Interviewer: The target is UPF0254 protein MK0012, from Methanopyri.

Target sequence: MLRVATAECFTHGFVGREIHASASGYTGELGSEILGTELEGKVSVVAACFIPTVSGLRSLLGIDPPEPDEVSKSGAKAYREETDRKVAVMMARAVRERTGADVGIGTTAGIGRGAICLDDGEITLLGRTDVHANLLKPDERIRKRQLQGIKRSLVMFRAYFRCELDELLEEEWVEEVTRDLP

Starting minibinder sequence: TIIKRTPDYLYVYIYEDGHVSWIFINLDDFADDDDDDDDAFKSGLKLLKRLFTGFDEDDAKIIDVN

A model of the two together, with the target as the first chain:
Amino acid sequence: MLRVATAECFTHGFVGREIHASASGYTGELGSEILGTELEGKVSVVAACFIPTVSGLRSLLGIDPPEPDEVSKSGAKAYREETDRKVAVMMARAVRERTGADVGIGTTAGIGRGAICLDDGEITLLGRTDVHANLLKPDERIRKRQLQGIKRSLVMFRAYFRCELDELLEEEWVEEVTRDLP
Amino acid sequence: TIIKRTPDYLYVYIYEDGHVSWIFINLDDFADDDDDDDDAFKSGLKLLKRLFTGFDEDDAKIIDVN
Repeated sequence: MLRVATAECFTHGFVGREIHASASGYTGELGSEILGTELEGKVSVVAACFIPTVSGLRSLLGIDPPEPDEVSKSGAKAYREETDRKVAVMMARAVRERTGADVGIGTTAGIGRGAICLDDGEITLLGRTDVHANLLKPDERIRKRQLQGIKRSLVMFRAYFRCELDELLEEEWVEEVTRDLP
Repeated sequence: TIIKRTPDYLYVYIYEDGHVSWIFINLDDFADDDDDDDDAFKSGLKLLKRLFTGFDEDDAKIIDVN
């Protein structure tokens, strides 16, 4: 049984929900189009978290999040894409470690294309969308980025589950990152 | 903090400064626990405390959902 935990910002918890649905044998959902039936009885979502705030990263995952890259006049906080990449890695690792899952998935997006991370304690995969959006100046791209982020998170997990990472890493939107060591 | 409880899972809603965070916890994942629903809930609550260090179970409202 592969145990999975998710910590999600811009994907709003849908990644964890879709994996859980597919693993539980639900039909007709978005996850069954991408994930099929092969997860059933083989994957368990231990926990799925929706964390919409920087302070929530500290209180719910115990991480020390970076200072926001931009703050609007109303006080709304956002990361730029390079910071989103670092934060997604922190989220994936923290949720995996704190839940005892085999795999952690973290997602966040402020200004730019966002970041999607899958970490299993040995390998770290980092993905993105192709949709540039700005959380501080929202328009229709916010929803487009969110939808693509959900789908690409599921594609990354499917490739991990199938042991098809070589094929996944041929995509321009995915990379393997070196783990930072103390 | 509001906890909606079913035999299979917990939904935990955390309200702060006009924002809502939530945590889904799968109670069926506790294969090494006893098969008692109370033991699964206690295991799920233990996991919640590992995630949410500021959790105060005395202030939590538990709602059974079926």

Designer: Every structure and effect on binding here is predicted by computer, not measured.

Interviewer: Leu47, in the binder's helix, rests against target Thr99. How would Leu47Asp change engagement with the target?

Designer: It is predicted to weaken it greatly, leaving no reliable bound arrangement. Aspartate is short and charged, so it probably cannot replace leucine's nonpolar contact and is costly to shield from water.

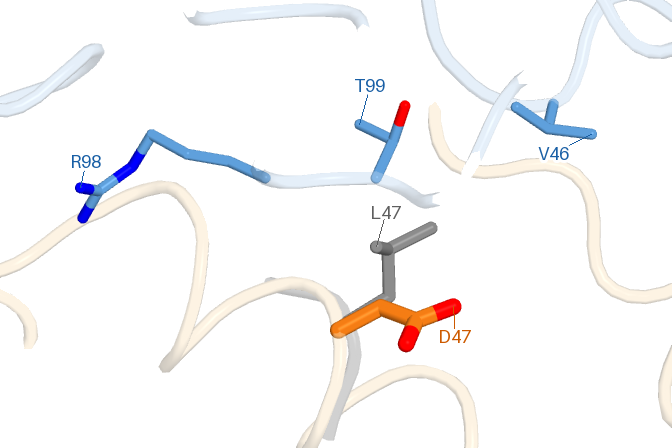
Leu47Asp near target Val46, Arg98 and Thr99, with the old side chain gray, the new one orange and target residues blue. These views use one predicted model apiece and draw its polar contacts as dashes; only those that persist from model to model count as bonds in the text.

Interviewer: In the loop after that helix, Phe52 lies against target Leu60, and Thr53 grazes target Ser59 and Arg98. Would Phe52Tyr/Thr53Pro make binding worse or better?

Designer: Better, the prediction says, and this becomes the best design so far. Tyrosine keeps the Leu60 contact, proline remains peripheral, and binder Leu51 now reaches target Cys49. Proline may stiffen the loop, but either substitution could be responsible.

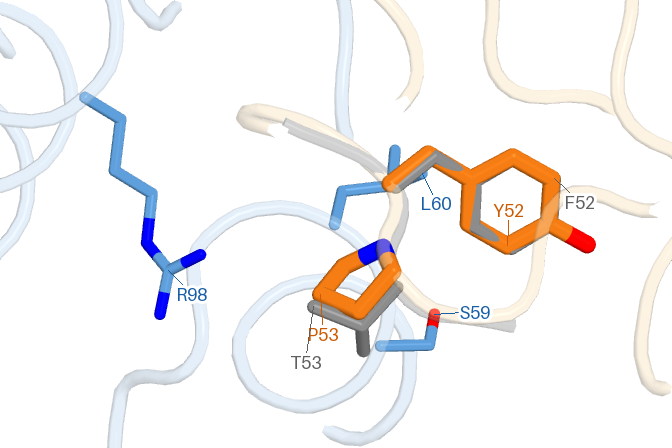
Phe52Tyr/Thr53Pro beside target Ser59, Leu60 and Arg98.

Interviewer: Binder loop residue Asp29 forms a salt bridge with target Arg3 and a hydrogen bond with target Ser44. Is the Asp29Val variant worse than the best design so far?

Designer: No, they are predicted to be comparable, and it isn't kept. Valine gives up those polar interactions and leans on target Val46. Exposed salt bridges often add little, because water competes for both partners.

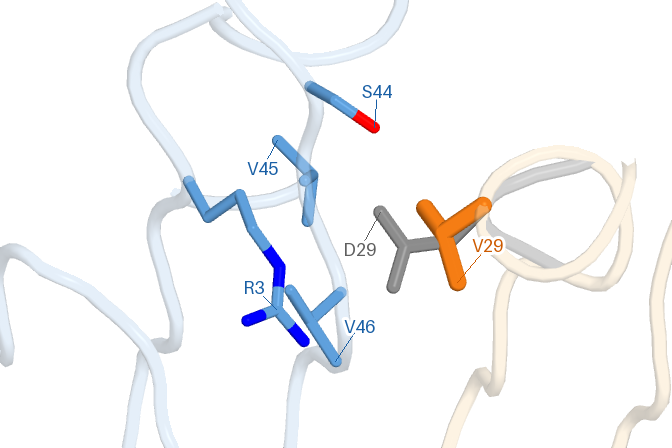
Asp29Val with target Arg3, Ser44 and Val46.

Interviewer: Trp22, on the binder's third strand, touches target Gly13 and Phe50, and their backbones pair at Phe50. What would Trp22Gly do to engagement?

Designer: Predicted engagement stays about the same, so tryptophan remains. Glycine loses the side-chain contacts but keeps the backbone hydrogen bond to Phe50, suggesting that strand pairing matters more here than the ring.

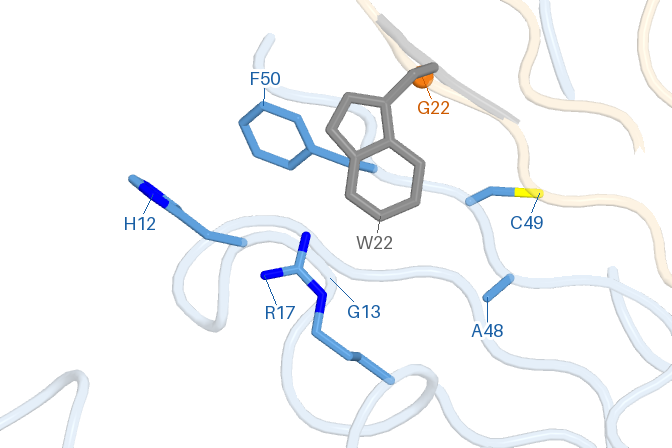
Trp22Gly with target Gly13, Arg17 and Phe50.

Interviewer: Glu16, on the binder's second strand, hydrogen-bonds to target Ser59. Arg50, in its helix, makes hydrogen bonds with target Arg98 that involve the backbones. Would Glu16Tyr/Arg50His bind worse or better?

Designer: Worse, as modelled. Tyrosine sits against target Ser55 without the Ser59 bond. Histidine touches Arg98 and keeps its own backbone bond, but no longer bonds to Arg98's backbone. Either lost bond could account for the decline.

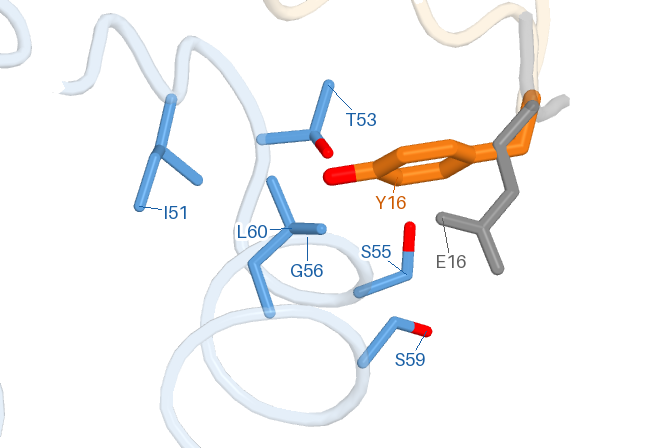
Glu16Tyr near target Ser55, Ser59 and Leu60.

Interviewer: Asn26, on the third strand, hydrogen-bonds to target Ser44 and the Val45 backbone, and pairs with and touches Val46. Binder Leu47 meets target Thr99. Is Asn26Ser/Leu47Val worse?

Designer: Yes, its predicted binding is far worse. Serine retains the Val46 interactions but loses the Ser44 and Val45 bonds, while valine hardly reaches Thr99. Both side chains may be too short, though their effects can't be separated.

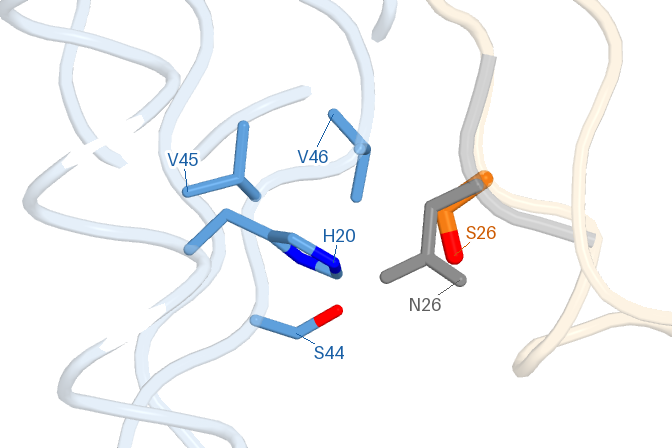
Asn26Ser beside target Ser44, Val45 and Val46.

Interviewer: Binder Glu16 bonds to target Ser59, and Leu51, in the binder's helix, nestles against target Cys49 and Thr99. How would Glu16Asp/Leu51Phe change engagement?

Designer: It is expected to weaken it sharply. Aspartate bonds to target Ser55 instead. Phenylalanine keeps leucine's partners, adds target Ala47 and makes a backbone bond to target Arg98. Despite these additions, the rigid ring may crowd the site, or the shorter acid may serve less well.

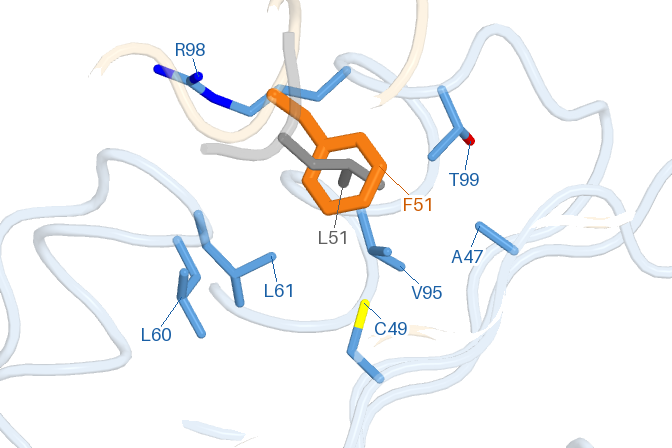
Leu51Phe among target Ala47, Cys49, Arg98 and Thr99.

Interviewer: Ser21, on the third strand, only brushes target Phe50, Ile51, Pro52 and Leu60. Would Ser21Glu make binding worse or better?

Designer: The computed result is worse. Glutamate presses against Pro52 and Leu60 and hydrogen-bonds to target Thr53, while binder Ile23 gains contact with Leu60. Placing a charge in such nonpolar surroundings probably costs more than the new bond repays.

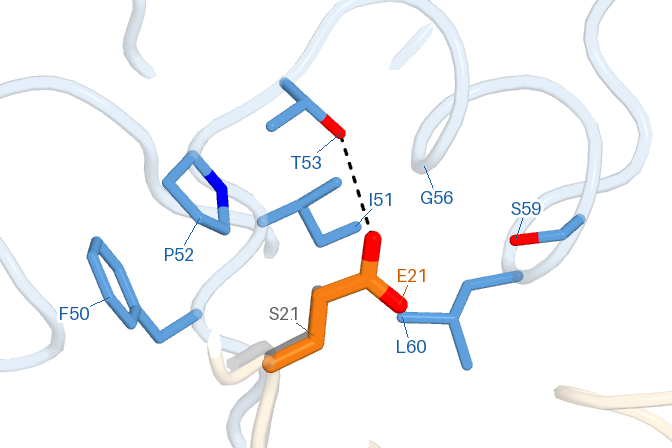
Ser21Glu near target Pro52, Thr53 and Leu60.

Interviewer: Binder Ser21 skims that same patch, its strand neighbor Ile25 skims target Val46 and Ala47, and binder Arg50 bonds to target Arg98. Is Ser21Gly/Ile25Lys/Arg50Tyr worse?

Designer: Yes, far worse in the prediction, which yields no trustworthy placement on the target. Glycine could loosen the strand, lysine could bring charge into a nonpolar area, and tyrosine could lose arginine's bonding. None can be singled out.

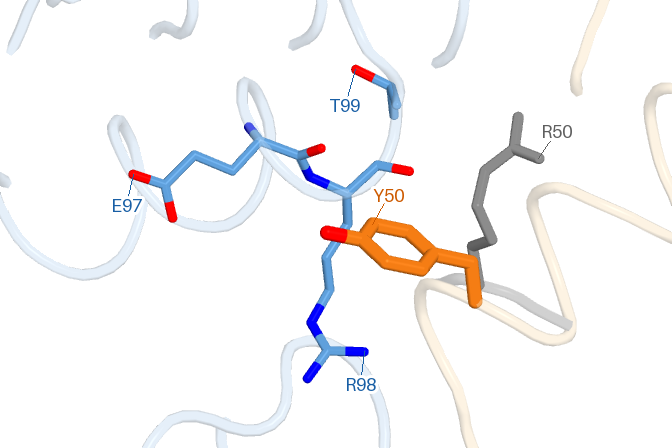
Arg50Tyr, laid onto the earlier design's pose, near target Glu97, Arg98 and Thr99.

Interviewer: Binder Asp29 still interacts with target Arg3 and Ser44. What would Asp29Ser do to engagement?

Designer: It leaves predicted engagement essentially unchanged and isn't adopted. Like valine, serine drops those interactions and touches target Val46. This position seems not to need its charge.

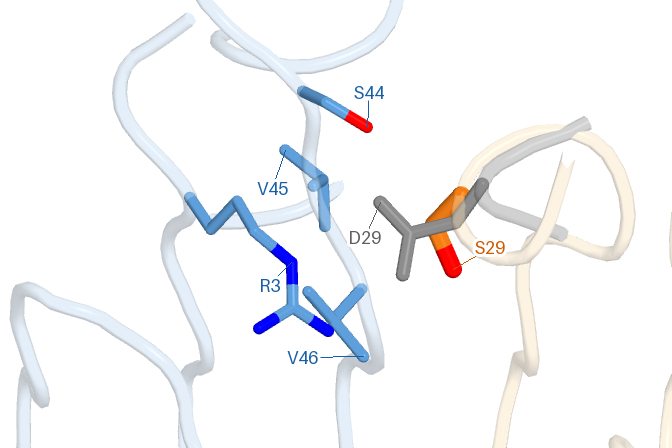
Asp29Ser with target Arg3, Ser44 and Val46.

Interviewer: Binder loop residue Asp17 hydrogen-bonds to target Ser55, Asn26 holds target Ser44 through Val46, and Leu51 meets target Cys49 and Thr99. Would Asp17His/Asn26Ile/Leu51Val be worse or better?

Designer: Much worse for predicted binding. Histidine has no lasting target contact. Isoleucine keeps the Val46 backbone pairing and touches target His20 and Val45, but cannot make asparagine's side-chain bonds. Valine only grazes its surroundings. Binder Tyr9 and Trp22 gain contacts with target His20 and His12, respectively, which apparently don't offset the combined losses.

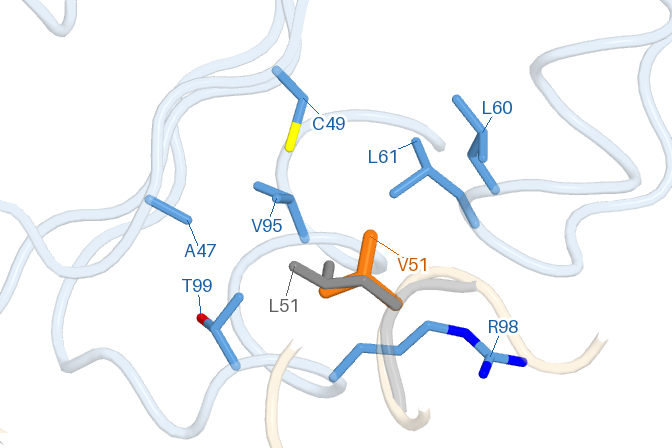
Leu51Val among target Cys49, Leu60, Leu61 and Thr99.

Interviewer: Thr1, at the binder's amino terminus, has no steady contact with the target. Is Thr1Val worse?

Designer: No, it is predicted to bind better and becomes the best design so far. Valine makes no steady contact either. Binder Tyr52 newly touches target Ser59, but the contacts don't explain how this distant substitution helps.

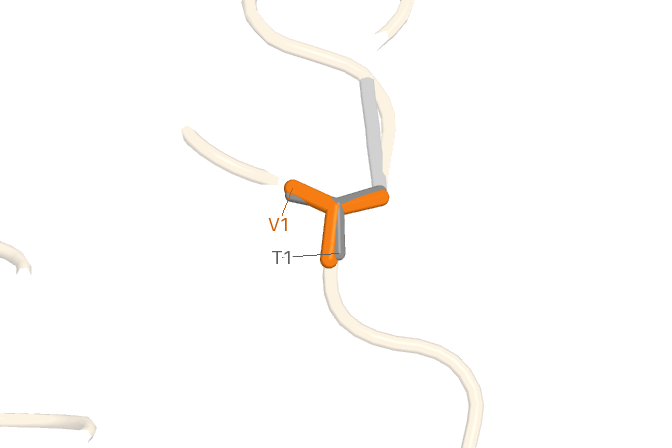
Thr1Val, with no target residue close enough to draw.

Interviewer: Binder Trp22 now touches target Gly13, Arg17, Ala48 and Phe50. Binder Leu51 meets target Cys49 and Thr99, with a backbone bond to Leu61. How would Trp22Met/Leu51Trp change engagement?

Designer: Modelled engagement weakens greatly. Methionine keeps only the Phe50 backbone bond. The new tryptophan adds target Ala47 and Val95 and bonds to Leu60 and Arg98, but loses the Leu61 bond. Since position 22 tolerates glycine, I suspect excess bulk at 51, though that substitution isn't tested alone.

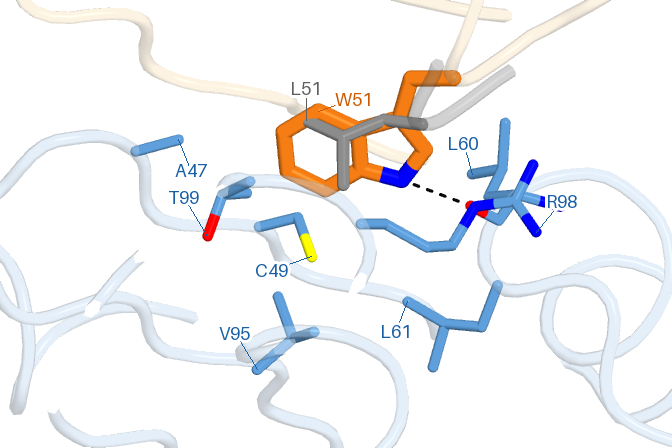
Leu51Trp among target Ala47, Cys49, Leu60, Val95 and Thr99.

Interviewer: Tyr11, on the binder's second strand, grazes target Arg17. In its loops, Asp29 bonds to target Ser44 and Asp35 has no stable target contact. Would Tyr11Asp/Asp29Val/Asp35Thr be worse or better?

Designer: Better by prediction, making it the best design so far. Asp11 and Thr35 make no steady contacts, Val29 lightly touches target Ser44 through Val46, and binder Trp22 loses target Gly13. These contacts don't account for the gain, and Asp29Val alone was neutral in an earlier design.

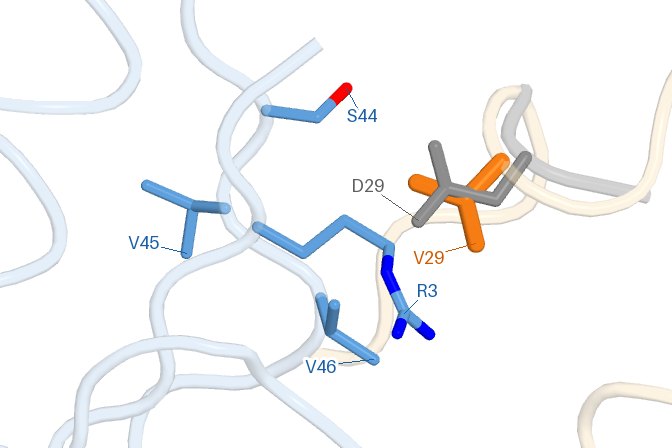
Asp29Val near target Arg3, Ser44, Val45 and Val46.

Interviewer: Binder Trp22 rests on target Arg17, Ala48 and Phe50, while Asp58, in a binder loop, has no lasting target contact. Is Trp22Gly/Asp58Lys worse?

Designer: No, predicted binding is comparable, and neither is carried forward. Glycine again preserves just the Phe50 backbone bond. Lysine finds no steady partner, which may be why reversing that charge matters little.

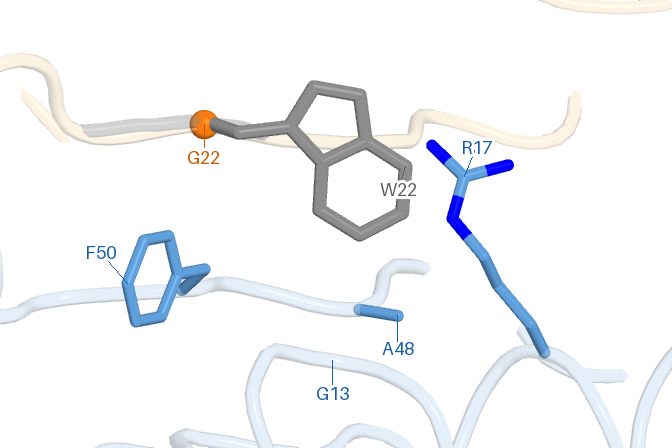
Trp22Gly with target Arg17, Ala48 and Phe50.

Interviewer: Lys61, on the binder's fourth strand, makes no steady target contact. What would Lys61Glu do to engagement?

Designer: Computed engagement is about the same, so lysine stays. Glutamate also remains unengaged, suggesting that charge here has little bearing on the interface.

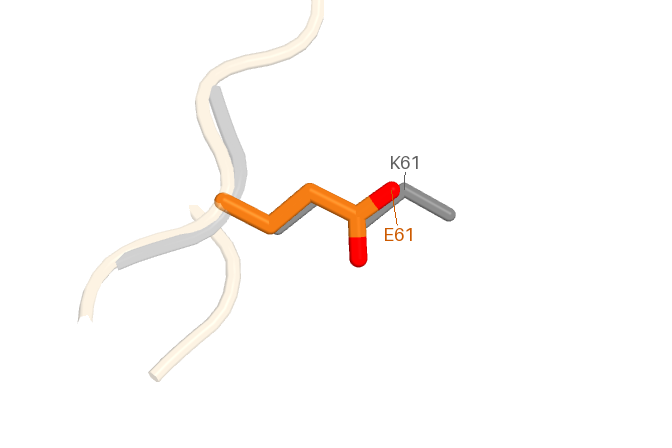
Lys61Glu, with no target residue near enough to show.

Interviewer: Lys4, on the binder's first strand, and Pro7, in the following loop, lack steady target contacts. Trp22 still meets target Arg17, Ala48 and Phe50. Would Lys4Glu/Pro7Ser/Trp22Gly be worse or better?

Designer: Neither, according to the prediction, so it isn't kept. Glu4 and Ser7 form no steady contacts, and Gly22 retains the Phe50 backbone bond. Once more the ring appears dispensable.

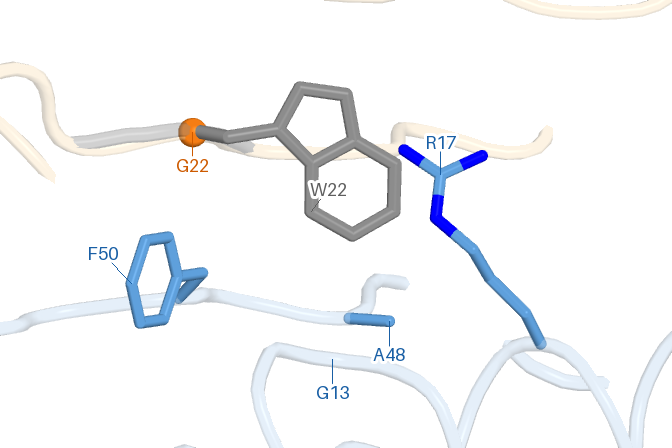
Trp22Gly beside target Gly13, Arg17, Ala48 and Phe50.

Interviewer: Which design is best overall?

Designer: The one carrying Thr1Val/Tyr11Asp/Asp29Val/Asp35Thr/Phe52Tyr/Thr53Pro. It is predicted to bind far better than the start, with a confidently modelled interface.

Final sequence: VIIKRTPDYLDVYIYEDGHVSWIFINLDVFADDDTDDDDAFKSGLKLLKRLYPGFDEDDAKIIDVN

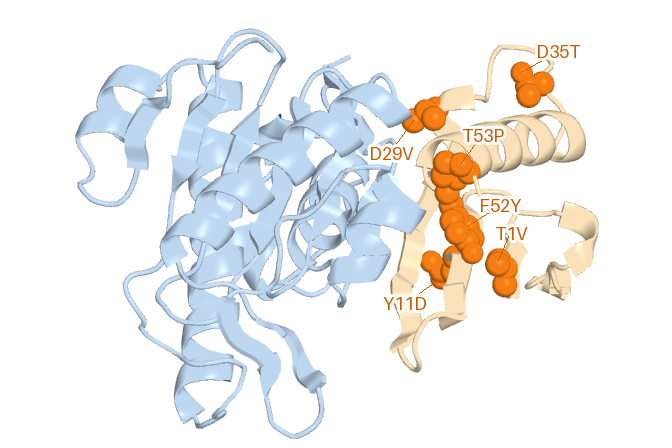
The final complex, with the target pale blue, the binder pale orange and side chains that differ from the start as orange spheres.

Interviewer: What does this target want from a binder?

Designer: The predictions favor a strand running along the target's own, with binder positions 22, 24 and 26 pairing with target Phe50, Ala48 and Val46. Position 22 can do without a large side chain. Asparagine at 26 adds side-chain hydrogen bonding, and the nonpolar Ile14, Ile23 and Phe24, never varied here, cover target Leu60, Cys49 and Val45, respectively.

They also favor leucines at binder positions 47 and 51, against target Thr99 and Cys49, and an aromatic ring at 52 against target Leu60. Around these, binder Glu16, Asp17 and Arg50 hydrogen-bond to target Ser59, Ser55 and Arg98. The salt bridge from position 29 appears optional.

The clearest things to avoid are acidic side chains at binder positions 21 and 47. Designs that shrink or enlarge Leu51, or replace Glu16, Asp17, Asn26 or Arg50, also fare worse in the predictions, though always alongside other substitutions. At these positions, keeping the existing fit looks safer than adding contacts.